# Designing a Binder for Immunity Protein 30: A Walk Along the Interface

## The starting design

Our target was Immunity protein 30 from *Dysgonomonas macrotermitis*, possibly one domain of it. Our binder was a 75-residue minibinder with three helices.

Target sequence: MTIEELINEYKQMTYVCSLIDYADMETVEQNNQAVNRMYEIIELIRNRKEKDEILEFSKLLDIEENRTDIWVAVQILEMLEVDNDTEEKALRIIKKDAETSTGMKYWLEDYSRKKDL

Starting binder sequence: MYFFQVLYNLDNAIDKVLSEMKEKGSDSEEVKKLIEELYDEVMDILEEGFTEEELKRMQEVMMEKYKEMMDIINR

In silico complex, binder last:
């Protein structure tokens, strides 16, 4: 698959996640499957080790629709080696979200402890 | 299931329960269904093999919101 196809599928997966209804187990299961695929996509990108593809994928940090920037920011920091500018942008998105999201706050605390930040 | 996914979804699921309790009352069928689904998700998380430290973070999310949930349920 091309990097463009992987990025388009990733965006489709964040859309699927956005449809979650916590009273409907089918949508919860669809969310689980979509998140699995998102991690598979980023693992494929990581294993190909193409800097241009990583930079192209990182442009998803600019897409707020379906909270795509949030998912990408977390997964980039977990899975990819990125330049300092990309890392700083991802952390800025996460820190802003952590001001209102308890889940993100605790994820960021755990991430920071592992990185001695 | 992944650590971030679980933290994020627990936080959002509990917020949905709180929102529906405020709108429809704590004894509504929609709230009961949401709480049942939340319980089932917690049981699935316990089976996933997360580390003790990861489970502690998930517990911290739940505990921070627990007091608000109990206040609504006891009304």
């Amino acid at each position: 698959m091309t990097i463009e196809e992987l990025i388009n599928e990733y965006k489709q997966m964040t859309y699927v996640c956005s449809l979650i209804d916590y009273a409907d187990m089918e949508t919860v299961e669809q969310n689980n499957q979509a998140v699995n695929r998102m991690y598979e996509i980023i693992e494929l990108i990581r294993n190909r080790k193409e800097k241009d593809e990583i930079l192209e994928f990182s442009k998803l940090l600019d897409i707020e629709e379906n909270r795509t920037d949030i998912w990408v920011a977390v997964q980039i920091l977990e899975m990819l080696e990125v330049d300092n500018d990309t890392e700083e942008k991802a952390l800025r998105i996460i820190k802003k979200d952590a001001e209102t999201s308890t889940g993100m706050k605790y994820w960021l605390e755990d991430y920071s402890r592992k990185k001695d930040l | 299931m992944y650590f971030f996914q679980v933290l994020y979804n627990l936080d959002n699921a509990i917020d949905k329960v709180l929102s529906e309790m405020k709108e429809k009352g704590s004894d509504s069928e929609e709230v009961k269904k949401l709480i049942e689904e939340l319980y089932d998700e917690v049981m699935d998380i316990l089976e996933e093999g997360f580390t003790e430290e990861e489970l502690k973070r998930m517990q911290e999310v739940m505990m921070e919101k627990y007091k608000e949930m109990m206040d609504i349920i006891n009304r």

Every structure and every effect on binding here came from a structure prediction model's scoring of the interface; nothing was measured.

In the starting model, the binder's first helix ran through the middle of the contact. Phe3 and Phe4 lay against an aromatic patch that included the target's Trp71 and Trp107. Tyr2, in the loop just before, reached the target's Asn36 and Tyr39. Further along, Asn9 hydrogen-bonded to the target's Asn31, and Asp11 to Ser101 and the backbone of Thr102 and Gly103. Helix 2 met the target around Tyr22, Ala23 and Met25. Helix 3 lay near the target's Tyr106, with charged partners at Asp110, Lys105 and Arg113.

Each variant below was compared with the baseline, meaning the best design so far.

## 1. Phe3 to Trp, with Leu34 to Tyr

The first variant carried two swaps. Phe3, in helix 1, packed on the target's Trp107 and Asp110. Leu34, in helix 2, packed on Tyr22 and Ala23. Both became larger aromatic residues.

Together they were expected to hurt binding badly, so the baseline stayed put. The model could not place either new side chain with confidence, leaving no contacts to interpret. Added bulk at two contact points may have been too much, but the pair can't be separated.

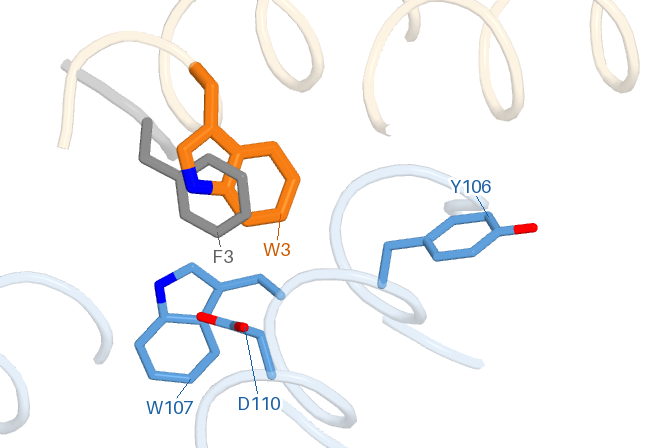
Phe3 to Trp, with the target's Tyr106, Trp107 and Asp110; the old side chain is gray, the new one orange and the target's residues blue. In every panel, a dashed line is a polar contact in that particular model; a bond that most other predictions lack is treated as absent in the text.

## 2. Asn9 to Asp

Asn9 sat in helix 1, hydrogen-bonded to the target's Asn31. The swap kept the side chain's size but gave it a negative charge.

This one was expected to help, and Asp9 joined the baseline. It kept the hydrogen bond to Asn31. Elsewhere, the binder's Arg57 now packed on the target's Asp110, and Glu64 on Thr102. Those gains lay in another helix, so the local contacts did not explain the improvement.

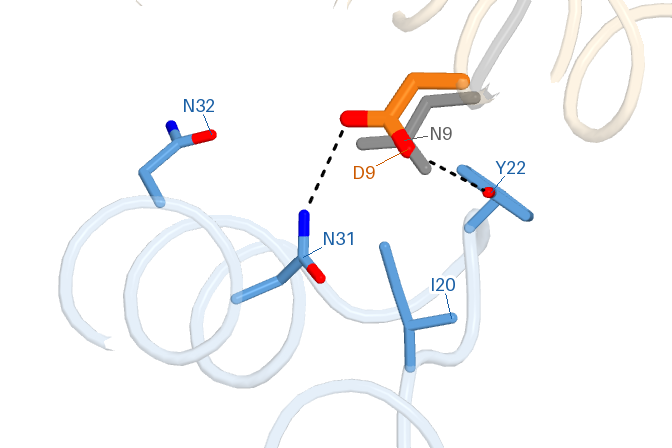
Asn9 to Asp, with the target's Ile20, Tyr22, Asn31 and Asn32.

## 3. Tyr2 to Trp

Tyr2, in the loop before helix 1, packed on the target's Asn36 and Tyr39. Trp offered a larger aromatic surface.

The predicted effect was to hurt, and Tyr2 was kept. Trp2 packed on the target's Val35 and Tyr39 and hydrogen-bonded to Asn36, while the binder's Glu37 lost its contact with Ala23. Since Trp2 was hardly short of contacts, its extra bulk may simply have suited this spot less well.

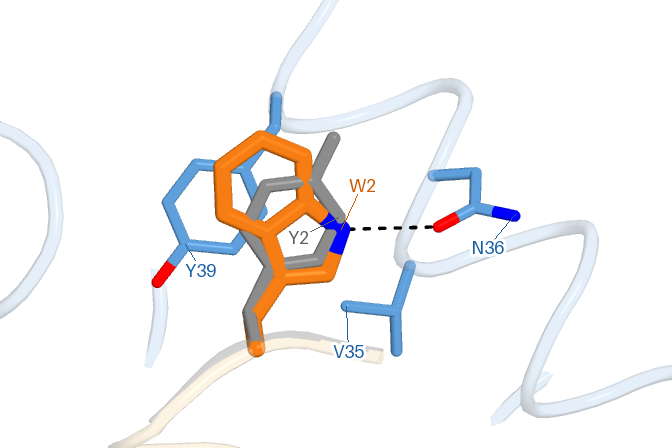
Tyr2 to Trp, with the target's Val35, Asn36 and Tyr39.

## 4. Ala13 to Leu

Ala13, in helix 1, packed on the target's Tyr22. Leu put a longer greasy side chain in the same place.

Binding was expected to stay about the same, so the baseline did not change. Leu13 still packed on Tyr22, but Asp9 lost its hydrogen bond to Asn31 and Glu37 its contact with Ala23. Any benefit from the larger side chain may have been offset by those losses.

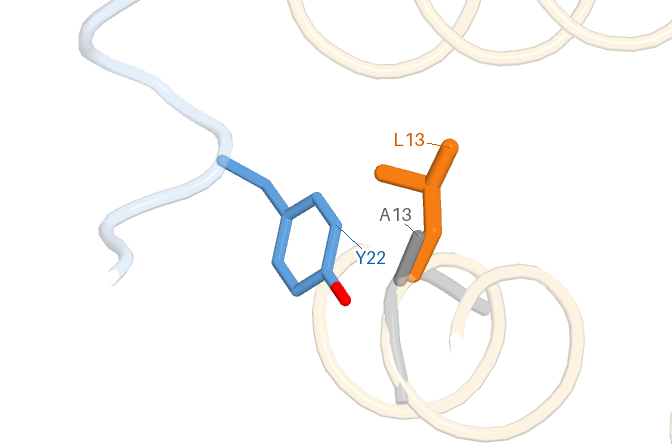
Ala13 to Leu, with the target's Tyr22.

## 5. Asn12 to Val, with Glu60 to His

Asn12, in helix 1, packed on the target's Tyr22. Glu60, in helix 3, packed on Tyr106 and lay near the like-charged Glu109. One swap removed a polar group; the other removed a negative charge.

The pair was expected to hurt binding severely, and neither swap was kept. Yet Val12 still packed on Tyr22, and His60 on Tyr106. The clearest loss was elsewhere: the binder's Glu53 gave up its salt bridge with the target's Arg113. That may have contributed, but neither swap can be singled out.

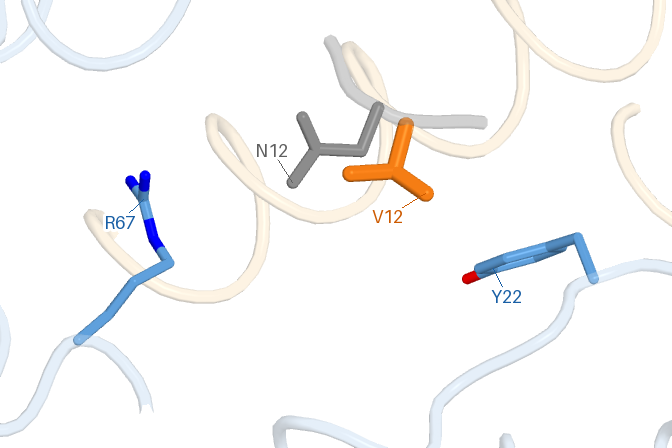
Asn12 to Val, with the target's Tyr22 and Arg67.

## 6. Asp11 to Gly, with Ile14 to Leu

Asp11, in helix 1, packed on the target's Thr102 and Gly103 and hydrogen-bonded to Ser101 and to the backbone of Thr102 and Gly103. Ile14, one turn on, had no steady contact with the target.

The pair was expected to help, and both swaps went into the baseline. Gly11 and Leu14 made no steady contacts themselves. Instead, the whole pose shifted: Phe3 and Leu7 now packed on the target's Tyr106, and Tyr2 on Val35, while Leu34 and Glu37 let go of Ala23. Removing the Asp11 side chain may have given the helix room to resettle, though the two swaps were never tested apart.

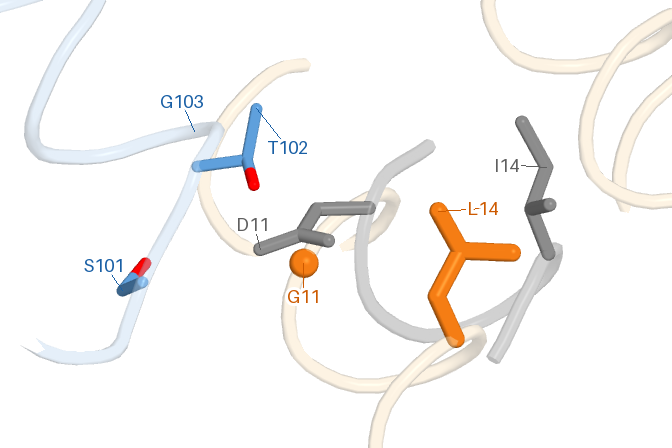
Asp11 to Gly and Ile14 to Leu, with the target's Ser101, Thr102 and Gly103.

## 7. Met63 to Tyr

In the shifted pose, Met63 of helix 3 packed on the target's Met25 and Val28. Tyr was bulkier and aromatic.

The model expected no real change, and Met63 remained. Tyr63 packed on Ala23 and Met25 instead, while Tyr2 lost its contacts with Val35, Asn36 and Tyr39. The contacts did not show what made up for that loss.

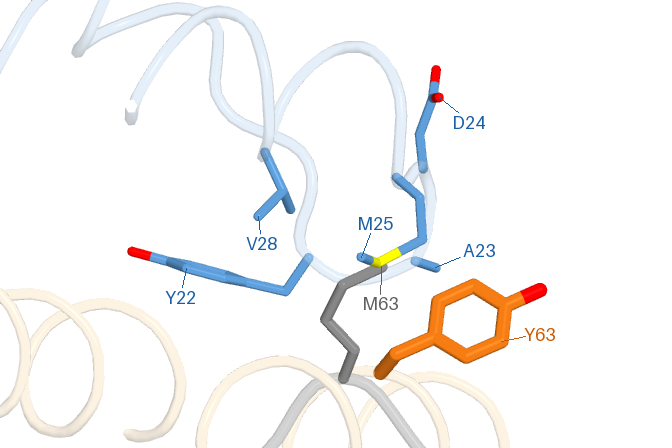
Met63 to Tyr, with the target's Tyr22, Ala23, Asp24, Met25 and Val28.

## 8. Gln5 to Asn, with Met62 to Glu

Gln5, in helix 1, hydrogen-bonded to the target's Asn32 and packed on Val35. Met62, in helix 3, packed on Tyr22. The first swap shortened an amide side chain; the second replaced a greasy one with a negative charge.

Binding was expected to suffer heavily, so the baseline held. Asn5 actually kept its contacts and added a hydrogen bond to Asn31, whereas Glu62 touched nothing steadily. Phe3 also lost Tyr106, and Asp9 its hydrogen bond to Tyr22. The lost greasy contact at position 62 is a plausible cause, but the swaps came together.

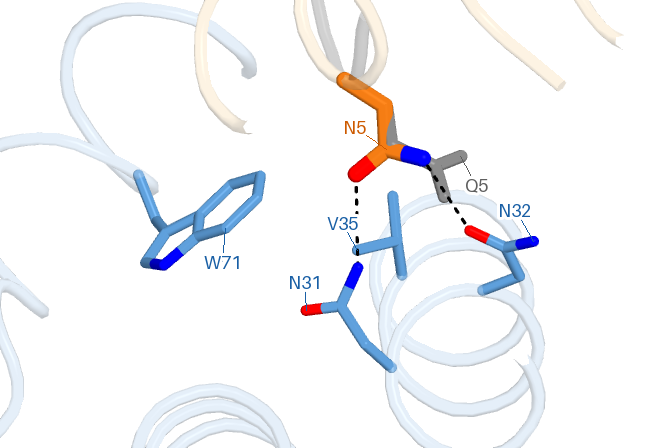
Gln5 to Asn, with the target's Asn31, Asn32, Val35 and Trp71.

## 9. Phe50 to Arg

Phe50 sat in the loop between helices 2 and 3, with no steady contact with the target. Arg brought a long, positively charged side chain.

Here the prediction was that the swap would help, and Arg50 was carried forward. It formed a salt bridge with the target's Asp110, and Tyr8 gained a contact with Ile70. Opposite charges meeting at Asp110 offer the simplest likely reason.

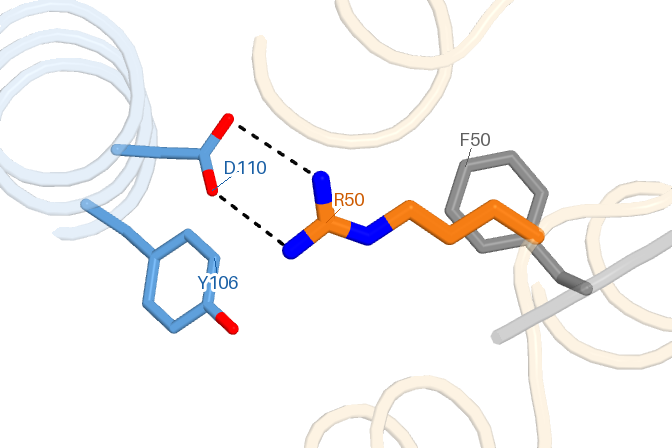
Phe50 to Arg, with the target's Tyr106 and Asp110.

## 10. Asp9 to Trp

Position 9 came up again. In the current baseline, Asp9 both packed on and hydrogen-bonded to the target's Tyr22. Trp traded its charge for a large aromatic ring.

The variant was expected to hurt, and Asp9 stayed. Trp9 touched more of the target, packing on Ile20, Tyr22, Val28 and Asn31 and hydrogen-bonding to Asn31. What it gave up was the negative charge and the hydrogen bond to Tyr22, which may have mattered more than added surface.

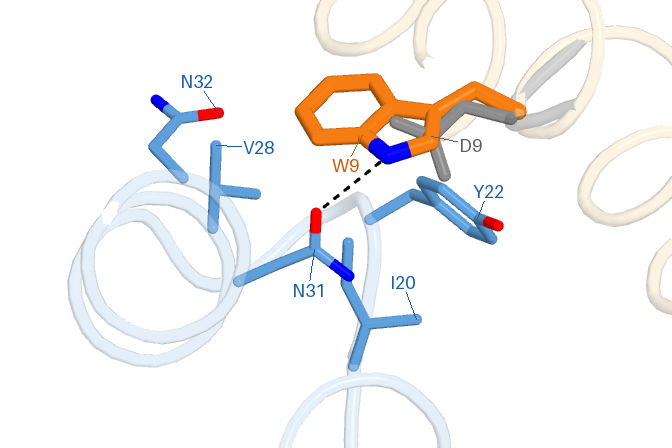
Asp9 to Trp, with the target's Ile20, Tyr22, Val28, Asn31 and Asn32.

## 11. Gln59 to Asn, with Tyr66 to Trp

Both swaps were in helix 3. Gln59 packed on the target's Val28 and hydrogen-bonded to Asn32; Tyr66 packed on Tyr22 and Ala23.

As a pair they were expected to hurt a great deal, and the baseline was unchanged. Asn59 lost both of its contacts, and Trp66 kept only Tyr22. Met63 and Lys67 also lost contacts, with Met25 and Ala23 respectively. Asn is shorter than Gln and may not have reached, but the share owed to each swap is unknown.

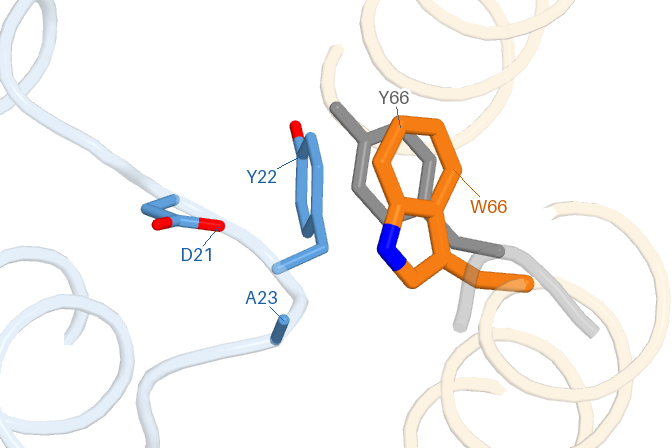
Tyr66 to Trp, with the target's Asp21, Tyr22 and Ala23.

## 12. Phe3 to Ile

Phe3 now packed on the target's Tyr106, Trp107 and Asp110. Ile was smaller and not aromatic.

Alone, this swap was expected to hurt, so Phe3 stayed. Ile3 made no steady contact with the target, and Leu7 also lost Tyr106. The likely reason is that Ile was too small to replace the ring beside these aromatic neighbors.

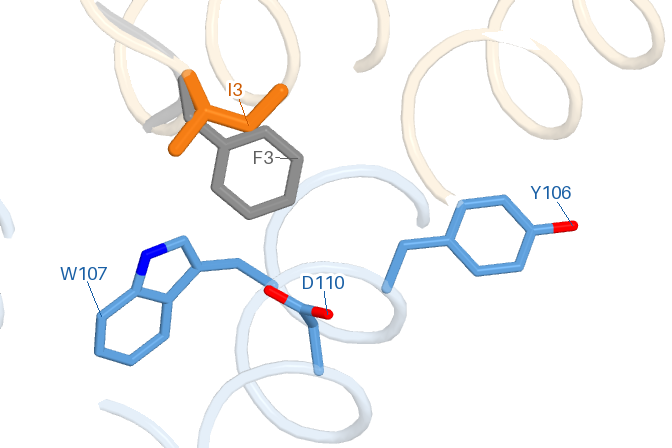
Phe3 to Ile, with the target's Tyr106, Trp107 and Asp110.

## 13. Phe4 to Trp, with Leu46 to Trp

Phe4, in helix 1, packed on the target's Trp71, Val74, Met104 and Trp107. Leu46, in helix 2, packed on Tyr106. Both became Trp.

A large loss was expected, and neither swap was adopted. Both new residues touched the same target residues as before. Phe3, however, lost Tyr106 and Trp107, so the added bulk may have pushed a neighbor out of place. Which Trp was responsible can't be told.

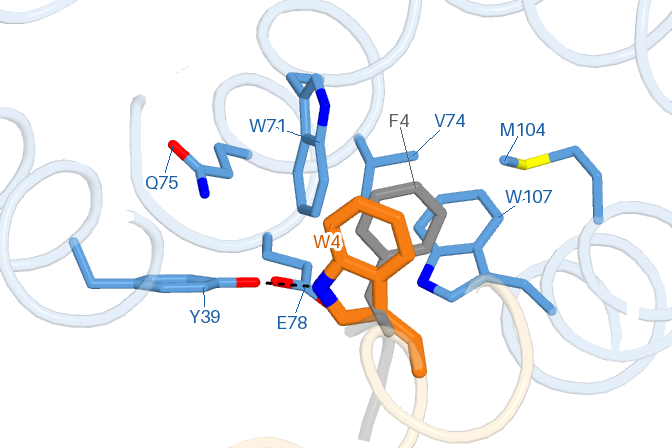
Phe4 to Trp, with the target's Tyr39, Trp71, Val74, Gln75, Glu78, Met104 and Trp107.

## 14. Met1 to Thr

Met1, at the start of the chain, made only fleeting contact with the target's Asn32 and Asn36. Thr was shorter and more polar.

Despite its modest position, the swap was expected to hurt badly, and Met1 remained. Thr1 gained a hydrogen bond from its backbone to the target's Tyr39. Meanwhile Asn12 lost its hydrogen bond to Tyr22, and Lys16 its packing there. These changes don't readily account for so large an effect.

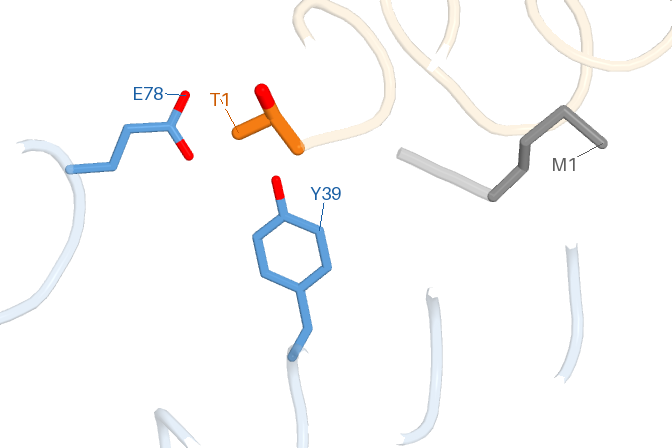
Met1 to Thr, with the old binder laid onto the new pose and the target's Tyr39 and Glu78 shown.

## 15. Phe4 to Gln

Phe4 returned, this time alone, with its contacts to Trp71, Val74, Met104 and Trp107. Gln replaced the ring with a polar amide.

Binding was expected to hold about level, so Phe4 stayed in the baseline. Gln4 still packed on Trp71, Val74 and Trp107, lost Met104, and picked up Glu78 and a hydrogen bond to the target's Tyr39. That new bond may have made up for the lost ring.

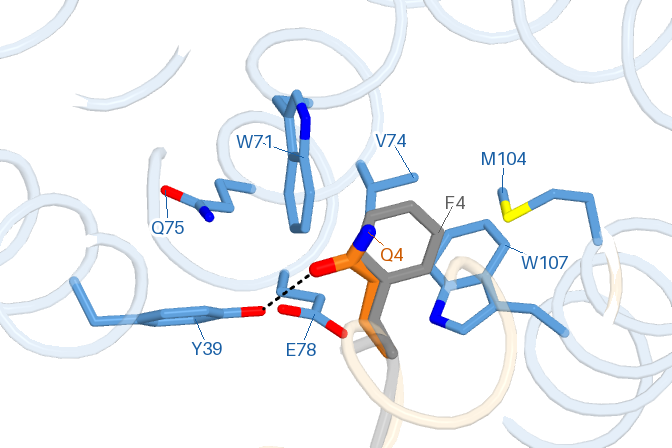
Phe4 to Gln, with the target's Tyr39, Trp71, Val74, Gln75, Glu78, Met104 and Trp107.

## 16. Met63 to Ile

Met63 was also revisited, still packed on the target's Met25 and Val28. Ile was greasy too, but branched.

The swap was expected neither to help nor to hurt noticeably, and the baseline stood. Ile63 kept both contacts, which fits one greasy side chain standing in for another.

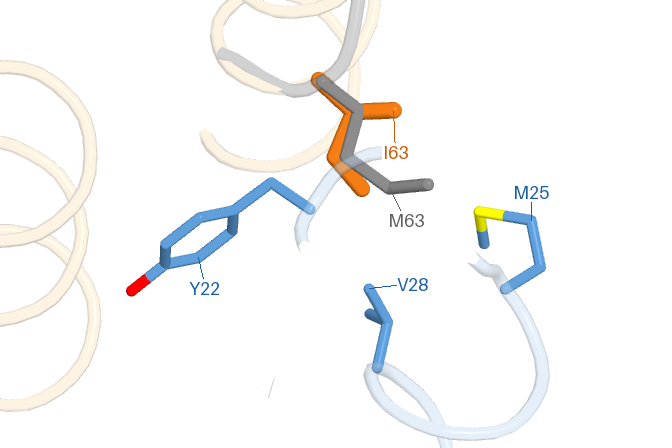
Met63 to Ile, with the target's Tyr22, Met25 and Val28.

## 17. Gln5 to Leu

Gln5 still hydrogen-bonded to the target's Asn32 and packed on Val35. Leu was similar in size but could not hydrogen-bond through its side chain.

It was expected to hurt, and Gln5 was retained. Leu5 held on to Val35 but lost Asn32, and Asp9 lost its hydrogen bond to Tyr22. The missing polar partner for Asn32 is the likeliest reason.

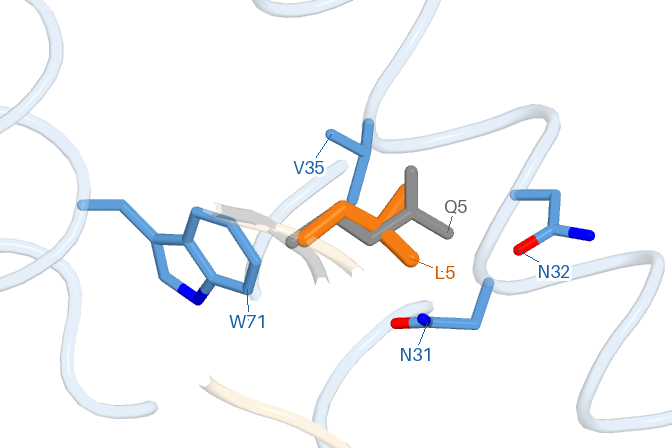
Gln5 to Leu, with the target's Asn31, Asn32, Val35 and Trp71.

## The final design

The best design was therefore the baseline set at Phe50 to Arg. It carried Asp9, Gly11, Leu14 and Arg50, and was predicted to bind far better than the starting design, with a confidently modelled interface.

Final binder sequence: MYFFQVLYDLGNALDKVLSEMKEKGSDSEEVKKLIEELYDEVMDILEEGRTEEELKRMQEVMMEKYKEMMDIINR

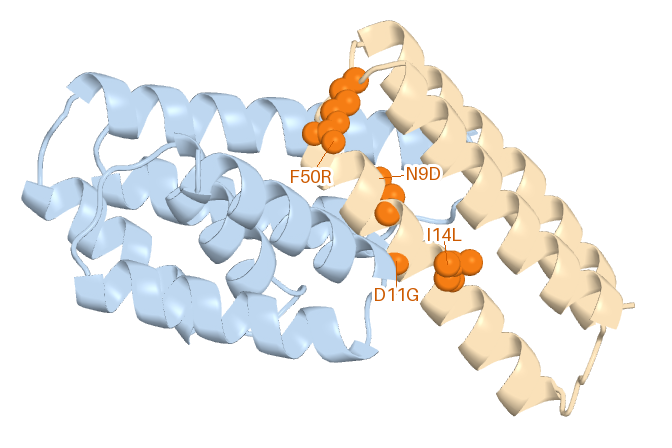
The whole final complex, with the target in pale blue, the binder in pale orange and the side chains that differ from the start as orange spheres.

## What this target wants from a binder

The predictions favored an aromatic first helix. Phe3 suited the patch of Tyr106, Trp107 and Asp110, and Ile was too little there. Position 4 was more forgiving: Phe and Gln did about equally well, while Trp was tried only beside a second swap. At position 2, Tyr was preferred to Trp.

Among these rings, a few polar groups appeared to matter. Gln5, facing Asn32 and Val35, was favored over Leu. Asp9, near Tyr22 and Asn31, was favored over both Asn and Trp. Arg50 gave Asp110 an opposite charge.

Position 63 accepted Met, Ile or Tyr, and position 13 Ala or Leu. Met1 was worth keeping, for reasons the contacts left unclear.

The predictions advised against adding bulk merely to gain contact, as Trp2 and Trp9 showed. Other warnings remain tentative because the swaps came in pairs: a charge at position 62, a shortened Gln59, or the loss of Asn12 or Glu60. The gain from Gly11 and Leu14 likewise belongs to the pair.